# Nanobody variants against a 4'-phosphopantetheinyl transferase

The target is a 4'-phosphopantetheinyl transferase domain-containing protein from Mycoplasmatota, and the binder is a 123-residue nanobody.

Target sequence: MIGVDLAKISRFANLTDAFIQRFLHLEEYEIYQNITNEKQKQIFLAKIWAIKEAIFKSDNSYSHFDQVKLDITDKGVKHPNFWISISHEEDFLVAFVMKKE

Starting nanobody: EVQLVESGGGLVKPGGSLRLSCAASGKTSGLIIMAWFRQAPGKEREFVSAITLFFGTSYADSVKGRFTISRDNAKNSLYLQMNSLRAEDTAVYYCAAQGKSLGRNLADSMDYWGQGTLVTVSS

The target site comprises Arg11, Phe12, Phe19, Arg22, Trp49, Glu53, Phe56, Lys57 and Phe65 on helices, and Asn60, Ser61, Ser63 and His64 in loops. Numbering is sequential along each chain rather than by an antibody scheme, and all mutations are in the nanobody. Structures and binding effects are computational predictions, not experimental measurements.

## 1. Ser101→Gly and Leu106→Ile

With Ser101→Gly and Leu106→Ile in CDR3, computed binding goes down from the starting design. Originally, the Ser101 backbone hydrogen-bonds to target His64, and Leu106 rests against target Phe56. The variant cannot be placed reliably; a looser loop or an altered hydrophobic shape could be responsible.

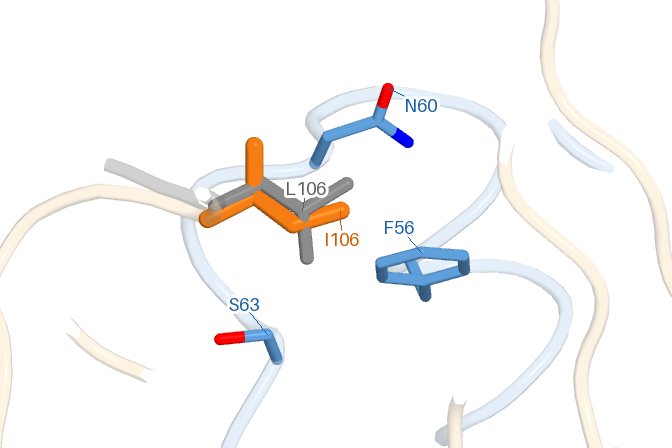
Leu106→Ile, with the old side chain gray, the new one orange, and target Phe56, Asn60 and Ser63 blue. Dashes in these pictures mark polar contacts in a single prediction; a bond that most other predictions lack is treated as absent in the text.

## 2. Ile32→Ser and Gln98→His

The variant carrying Ile32→Ser in CDR1 and Gln98→His in CDR3 scores below the starting design. Ile32 lies against target Trp49 and Phe65, while Gln98 hydrogen-bonds to the backbone and side chain of target Ser63 and contacts His64. The new arrangement is uncertain, but serine offers less hydrophobic surface, and histidine may not reproduce the amide's bonding geometry.

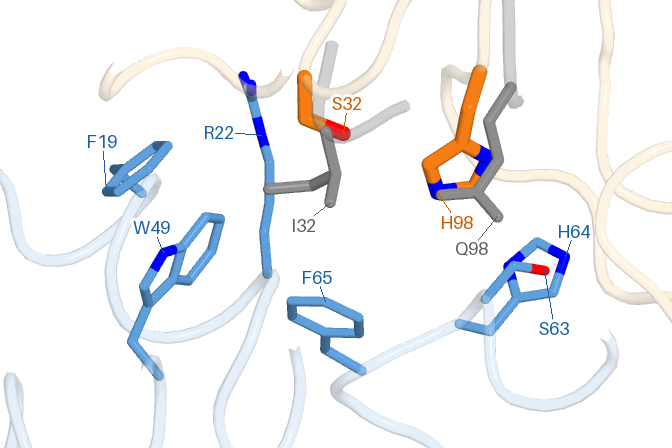
Ile32→Ser and Gln98→His with target Phe19, Arg22, Trp49, Ser63, His64 and Phe65.

## 3. Ile32→Gln and Ser109→Gly

For Ile32→Gln with Ser109→Gly, the predicted effect is strongly negative. No dependable binding mode emerges. Glutamine brings a polar group to the target's aromatic patch, and glycine removes the CDR3 hydroxyl that hydrogen-bonds to target Ser63. Either mutation could contribute.

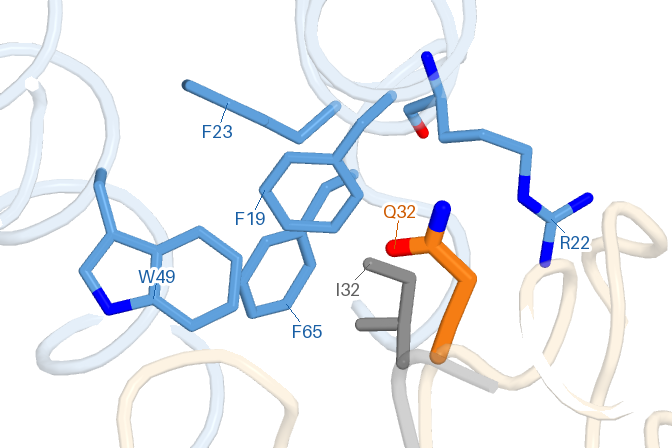
Ile32→Gln, overlaid on the earlier design's pose, near target Phe19, Trp49 and Phe65.

## 4. Phe55→Asn and Leu106→Tyr

Combining Phe55→Asn in CDR2 with Leu106→Tyr sends computed binding sharply down. Phe55 only grazes target Arg11 and Glu53, whereas Leu106 sits against target Phe56. Tyrosine may be too bulky there, or Phe55 may help shape its loop; the modelled complex is too uncertain to tell.

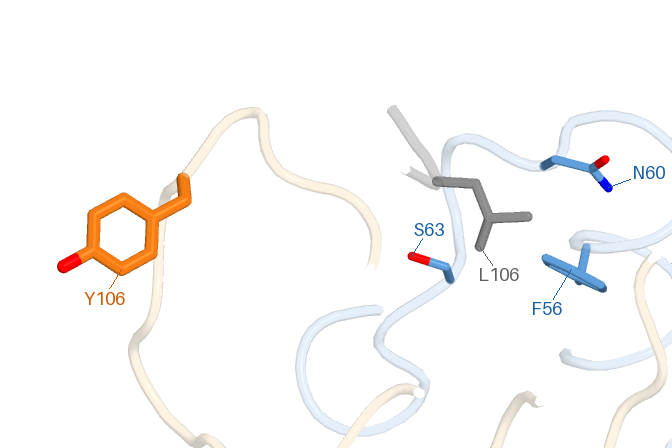
Leu106→Tyr, overlaid on the earlier design's pose, near target Phe56, Asn60 and Ser63.

## 5. Gly56→Tyr and Gln98→Val

Gly56→Tyr with Gln98→Val scores far below the starting design. In CDR2, the Gly56 backbone hydrogen-bonds to target Glu53, an approach that a large ring could obstruct. Valine cannot form glutamine's side-chain bonds to target Ser63. The variant's own contacts are unresolved.

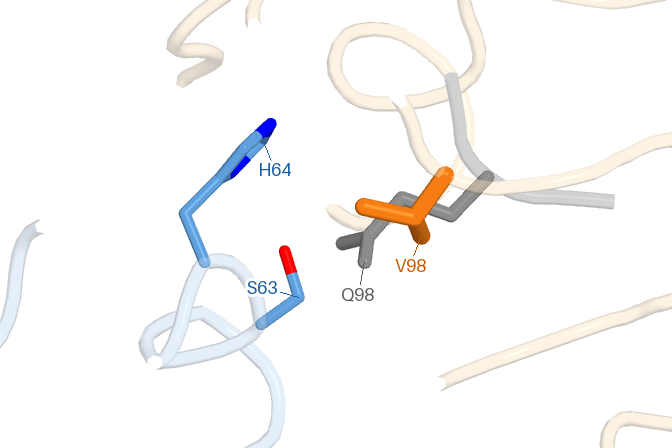
Gln98→Val beside target Ser63 and His64.

## 6. Gly99→Asn and Lys100→Arg

The CDR3 mutations Gly99→Asn and Lys100→Arg have a strongly negative predicted effect. Both original residues merely brush target His64, and the variant has no trustworthy placement, so contacts do not explain the loss. The loop may need glycine's backbone freedom.

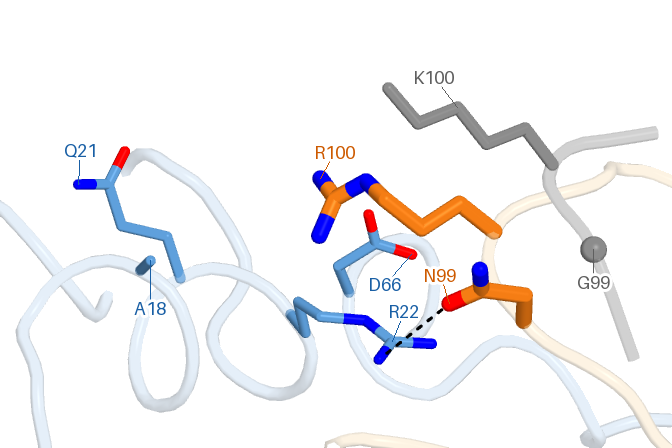
Gly99→Asn and Lys100→Arg with target Ala18, Gln21, Arg22 and Asp66.

## 7. Phe54→Ile

On its own, Phe54→Ile takes computed binding steeply down. This CDR2 ring nestles among target Arg11, Phe12, Phe19 and Trp49, and without it the nanobody cannot be positioned reliably. Isoleucine is also hydrophobic, which suggests that the pocket needs the reach or flat face of an aromatic ring.

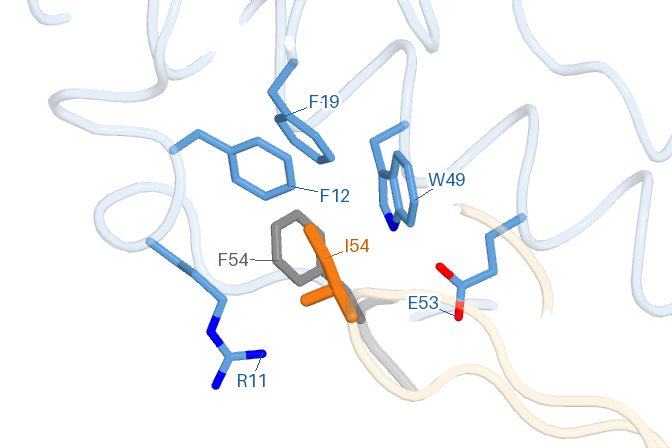
Phe54→Ile among target Arg11, Phe12, Phe19, Trp49 and Glu53.

## 8. Phe54→Leu and Gly56→Arg

A variant with Phe54→Leu and Gly56→Arg scores far below the starting design. Its interface is undetermined. Leucine may fill the aromatic pocket poorly, and arginine, although opposite in charge to target Glu53, may disturb the backbone bond to it. This round does not separate the two effects.

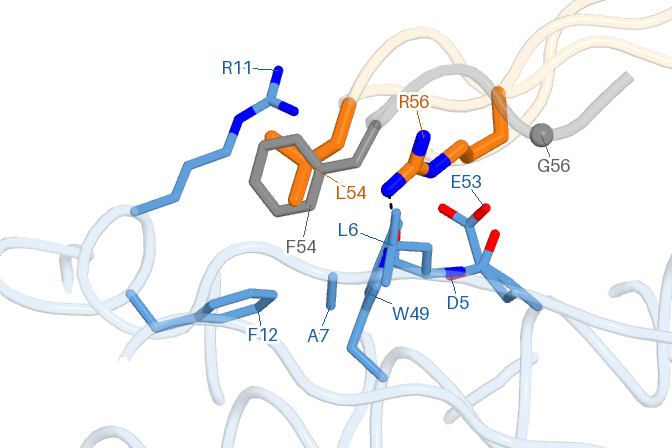
Phe54→Leu and Gly56→Arg near target Asp5, Arg11, Phe12, Trp49 and Glu53.

## 9. Gly56→Gln

The predicted effect of Gly56→Gln alone is strongly negative. No credible complex results. Glycine probably supplies the room or backbone conformation needed to bond to target Glu53, an inference that also fits the tyrosine and arginine variants. The starting nanobody remains the best design so far.

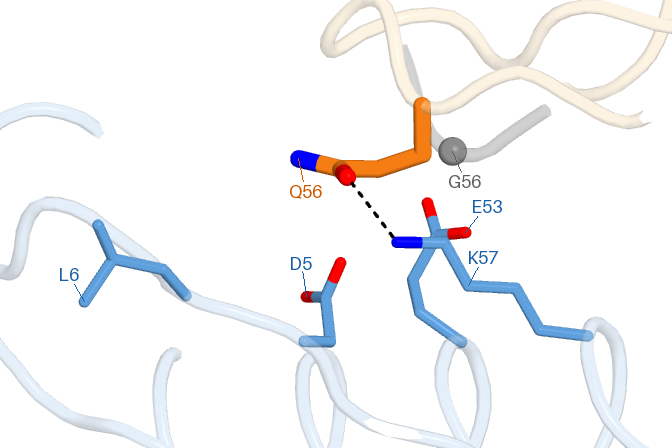
Gly56→Gln with target Asp5, Leu6, Glu53 and Lys57.

## 10. Leu53→Ile and Leu102→Ala

With Leu53→Ile in CDR2 and Leu102→Ala in CDR3, computed binding goes up, and both mutations are carried forward. Ile53 retains leucine's contact with target Phe19 and adds Trp49, which nanobody Thr52 now also meets. Ala102 only skims target His64, against which leucine packs. Better packing around the tryptophan plausibly outweighs that loss, although neither mutation is tested alone.

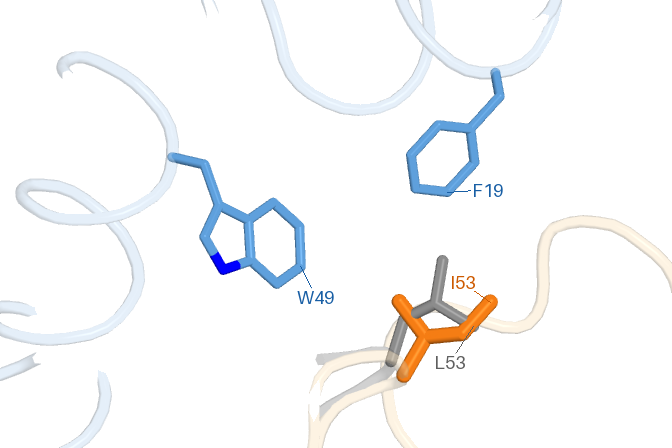
Leu53→Ile beside target Phe19 and Trp49.

## 11. Gly99→Thr and Ala107→Glu

Adding Gly99→Thr and Ala107→Glu gives a variant that scores far below the round 10 design. Gly99 lightly touches target Arg22 and His64, Ala107 has no consistent target partner, and the new contacts are unknown. As in round 6, replacing the glycine may distort CDR3, but the added charge could also matter.

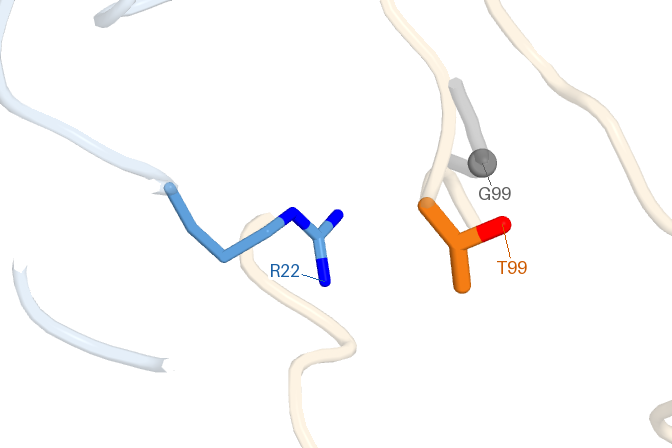
Gly99→Thr near target Arg22.

## 12. Ala102→Leu and Ser109→Thr

Together, Ala102→Leu and Ser109→Thr have a positive predicted effect, making this the best design so far. The restored leucine again packs against target His64. Thr109 keeps serine's contact with that histidine but loses the hydrogen bond to target Ser63, and nanobody Ile32 loses its contact with target Phe65. Extra nonpolar surface around the histidine may more than compensate, with each mutation's share unknown.

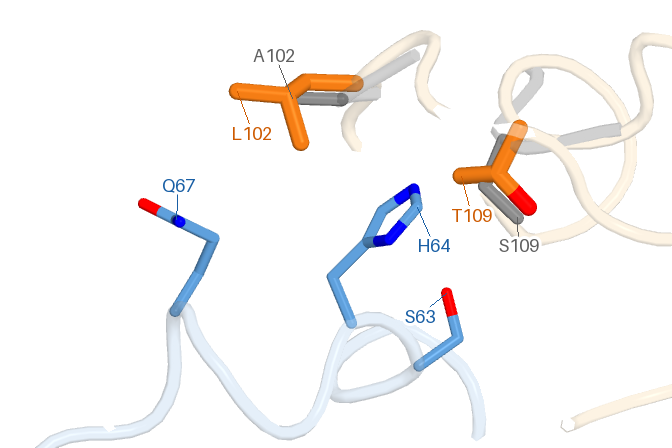
Ala102→Leu and Ser109→Thr with target Ser63, His64 and Gln67.

## 13. Thr109→Arg

After Thr109→Arg, computed binding goes far down. Threonine fits against target His64, whereas the arginine variant has no well-defined placement. A long, charged side chain probably suits this spot less well than compact serine or threonine.

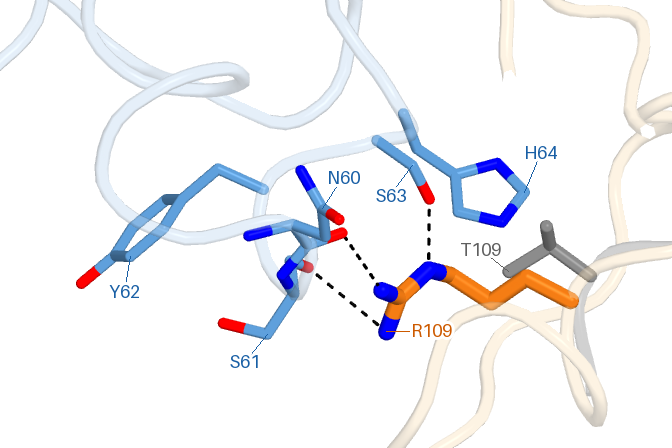
Thr109→Arg beside target Asn60, Ser61, Tyr62, Ser63 and His64.

## 14. Leu102→Thr

Leu102→Thr scores about level with the best design so far, and leucine is retained. Threonine lies against target His64 just as leucine does, suggesting that this contact tolerates a smaller, partly polar side chain.

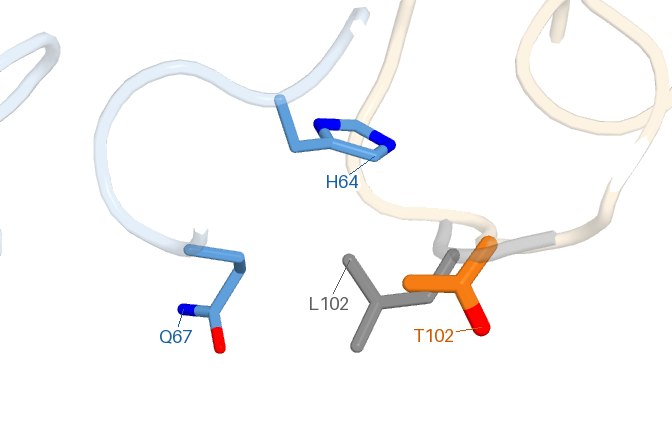
Leu102→Thr with target His64 and Gln67.

## 15. Gln98→Thr

For Gln98→Thr, the predicted effect is strongly negative. Glutamine bonds to both backbone and side chain of target Ser63 while leaning on His64; the variant yields no reliable interface. Threonine can form hydrogen bonds but is probably too short. A need for glutamine's reach and amide also fits the histidine and valine variants.

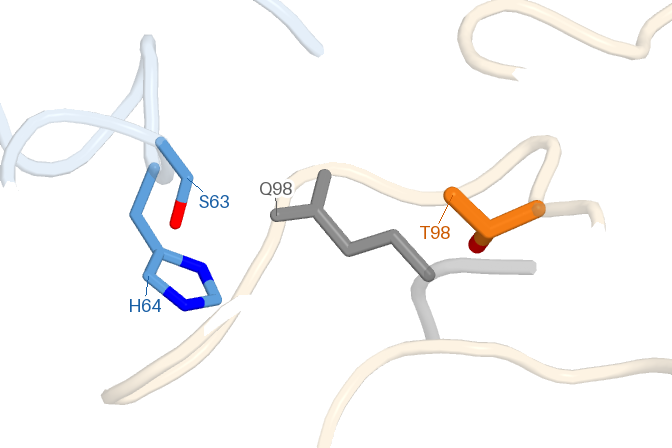
Gln98→Thr beside target Ser63 and His64.

## 16. Gly30→Tyr and Ser58→Gly

Pairing Gly30→Tyr in CDR1 with Ser58→Gly in CDR2 drives computed binding sharply down. Tyr30 keeps the backbone hydrogen bond to target Arg22 and adds packing against target Ala18, Phe19 and Arg22. However, Gly58 loses serine's hydrogen bond to target Asn60, and nanobody Leu106 no longer packs against target Phe56. These losses may outweigh the added surface, though either mutation could be at fault.

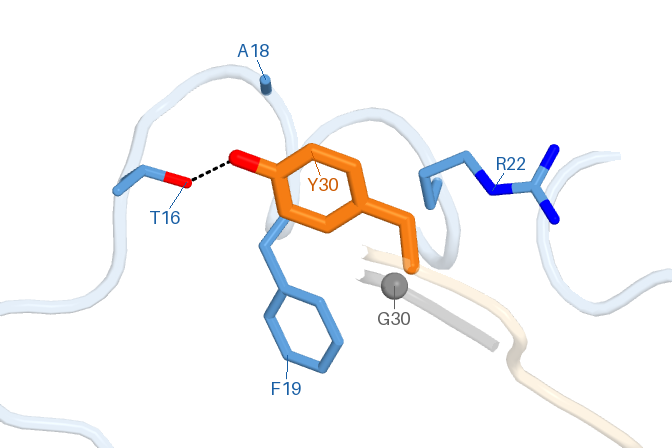
Gly30→Tyr with target Thr16, Ala18, Phe19 and Arg22.

## 17. Leu31→Phe

Leu31→Phe in CDR1 scores above the round 12 design and is carried forward. Leucine has no persistent target contact, and phenylalanine only grazes target Arg22, but the backbone of nanobody Ser29 gains a hydrogen bond to that arginine. The benefit may therefore be indirect, through the positioning of CDR1.

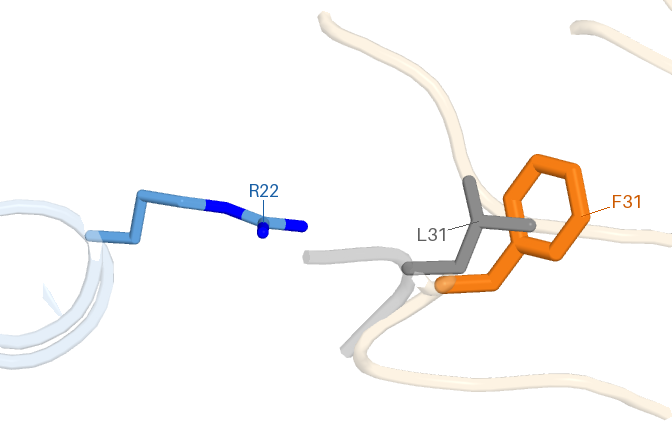
Leu31→Phe near target Arg22.

## 18. Phe54→Ile

When Phe54→Ile is applied to the round 17 design, computed binding goes far down. The ring occupies the same pocket of target Arg11, Phe12, Phe19 and Trp49, and its replacement again leaves the complex uncertain. Gains elsewhere apparently do not relieve the dependence on it.

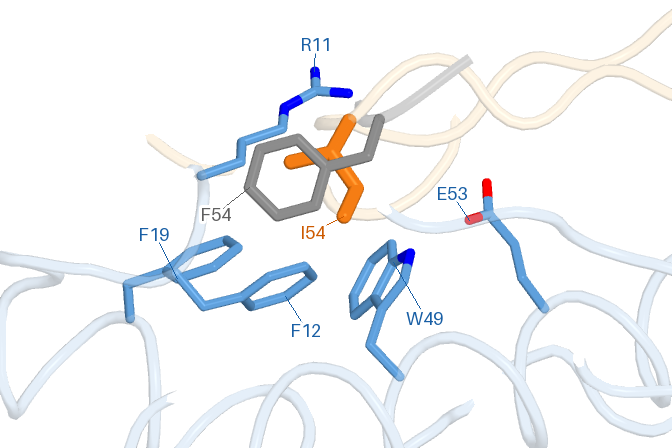
Phe54→Ile with target Arg11, Phe12, Phe19, Trp49 and Glu53.

## Final design

The round 17 design is the best overall, with predicted binding far above the start. It carries Leu31→Phe, Leu53→Ile and Ser109→Thr, with position 102 back at its original leucine.

Final sequence: EVQLVESGGGLVKPGGSLRLSCAASGKTSGFIIMAWFRQAPGKEREFVSAITIFFGTSYADSVKGRFTISRDNAKNSLYLQMNSLRAEDTAVYYCAAQGKSLGRNLADTMDYWGQGTLVTVSS

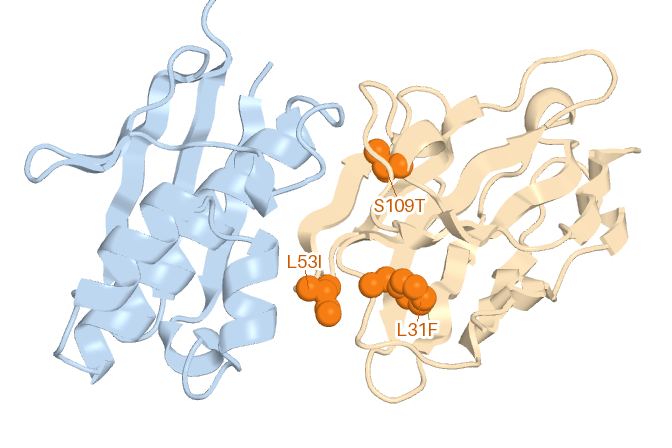
The final complex, with the target pale blue, the nanobody pale orange and side chains that differ from the start as orange spheres.

## What the target wants from a binder

The predictions favor hydrophobic packing over the target's helical aromatic residues. Nanobody Phe54 supplies a ring among target Arg11, Phe12, Phe19 and Trp49, supported by Ile53. In the final model, nanobody Ile32 meets target Phe19 and Arg22, while nanobody Ile33, Ala50, Thr52 and Leu106 cover target Phe56.

Around this core, they favor closely fitted hydrogen bonds: nanobody Gln98 to target Ser63, Thr52 and the Gly56 backbone to target Glu53, Ser58 to target Asn60, and the CDR1 backbone to target Arg22, apparently helped by nanobody Phe31. Target His64 bonds to the backbone of nanobody Ser101 and suits leucine or threonine at position 102, with a compact residue at 109.

The clearest things to avoid in the nanobody, each predicted to be costly alone, are removing the ring at 54, adding a side chain at 56, shortening Gln98 and placing arginine at 109. Paired mutations also argue, less directly, against polar residues at 32 and against replacing Ser58, Gly99 or Leu106.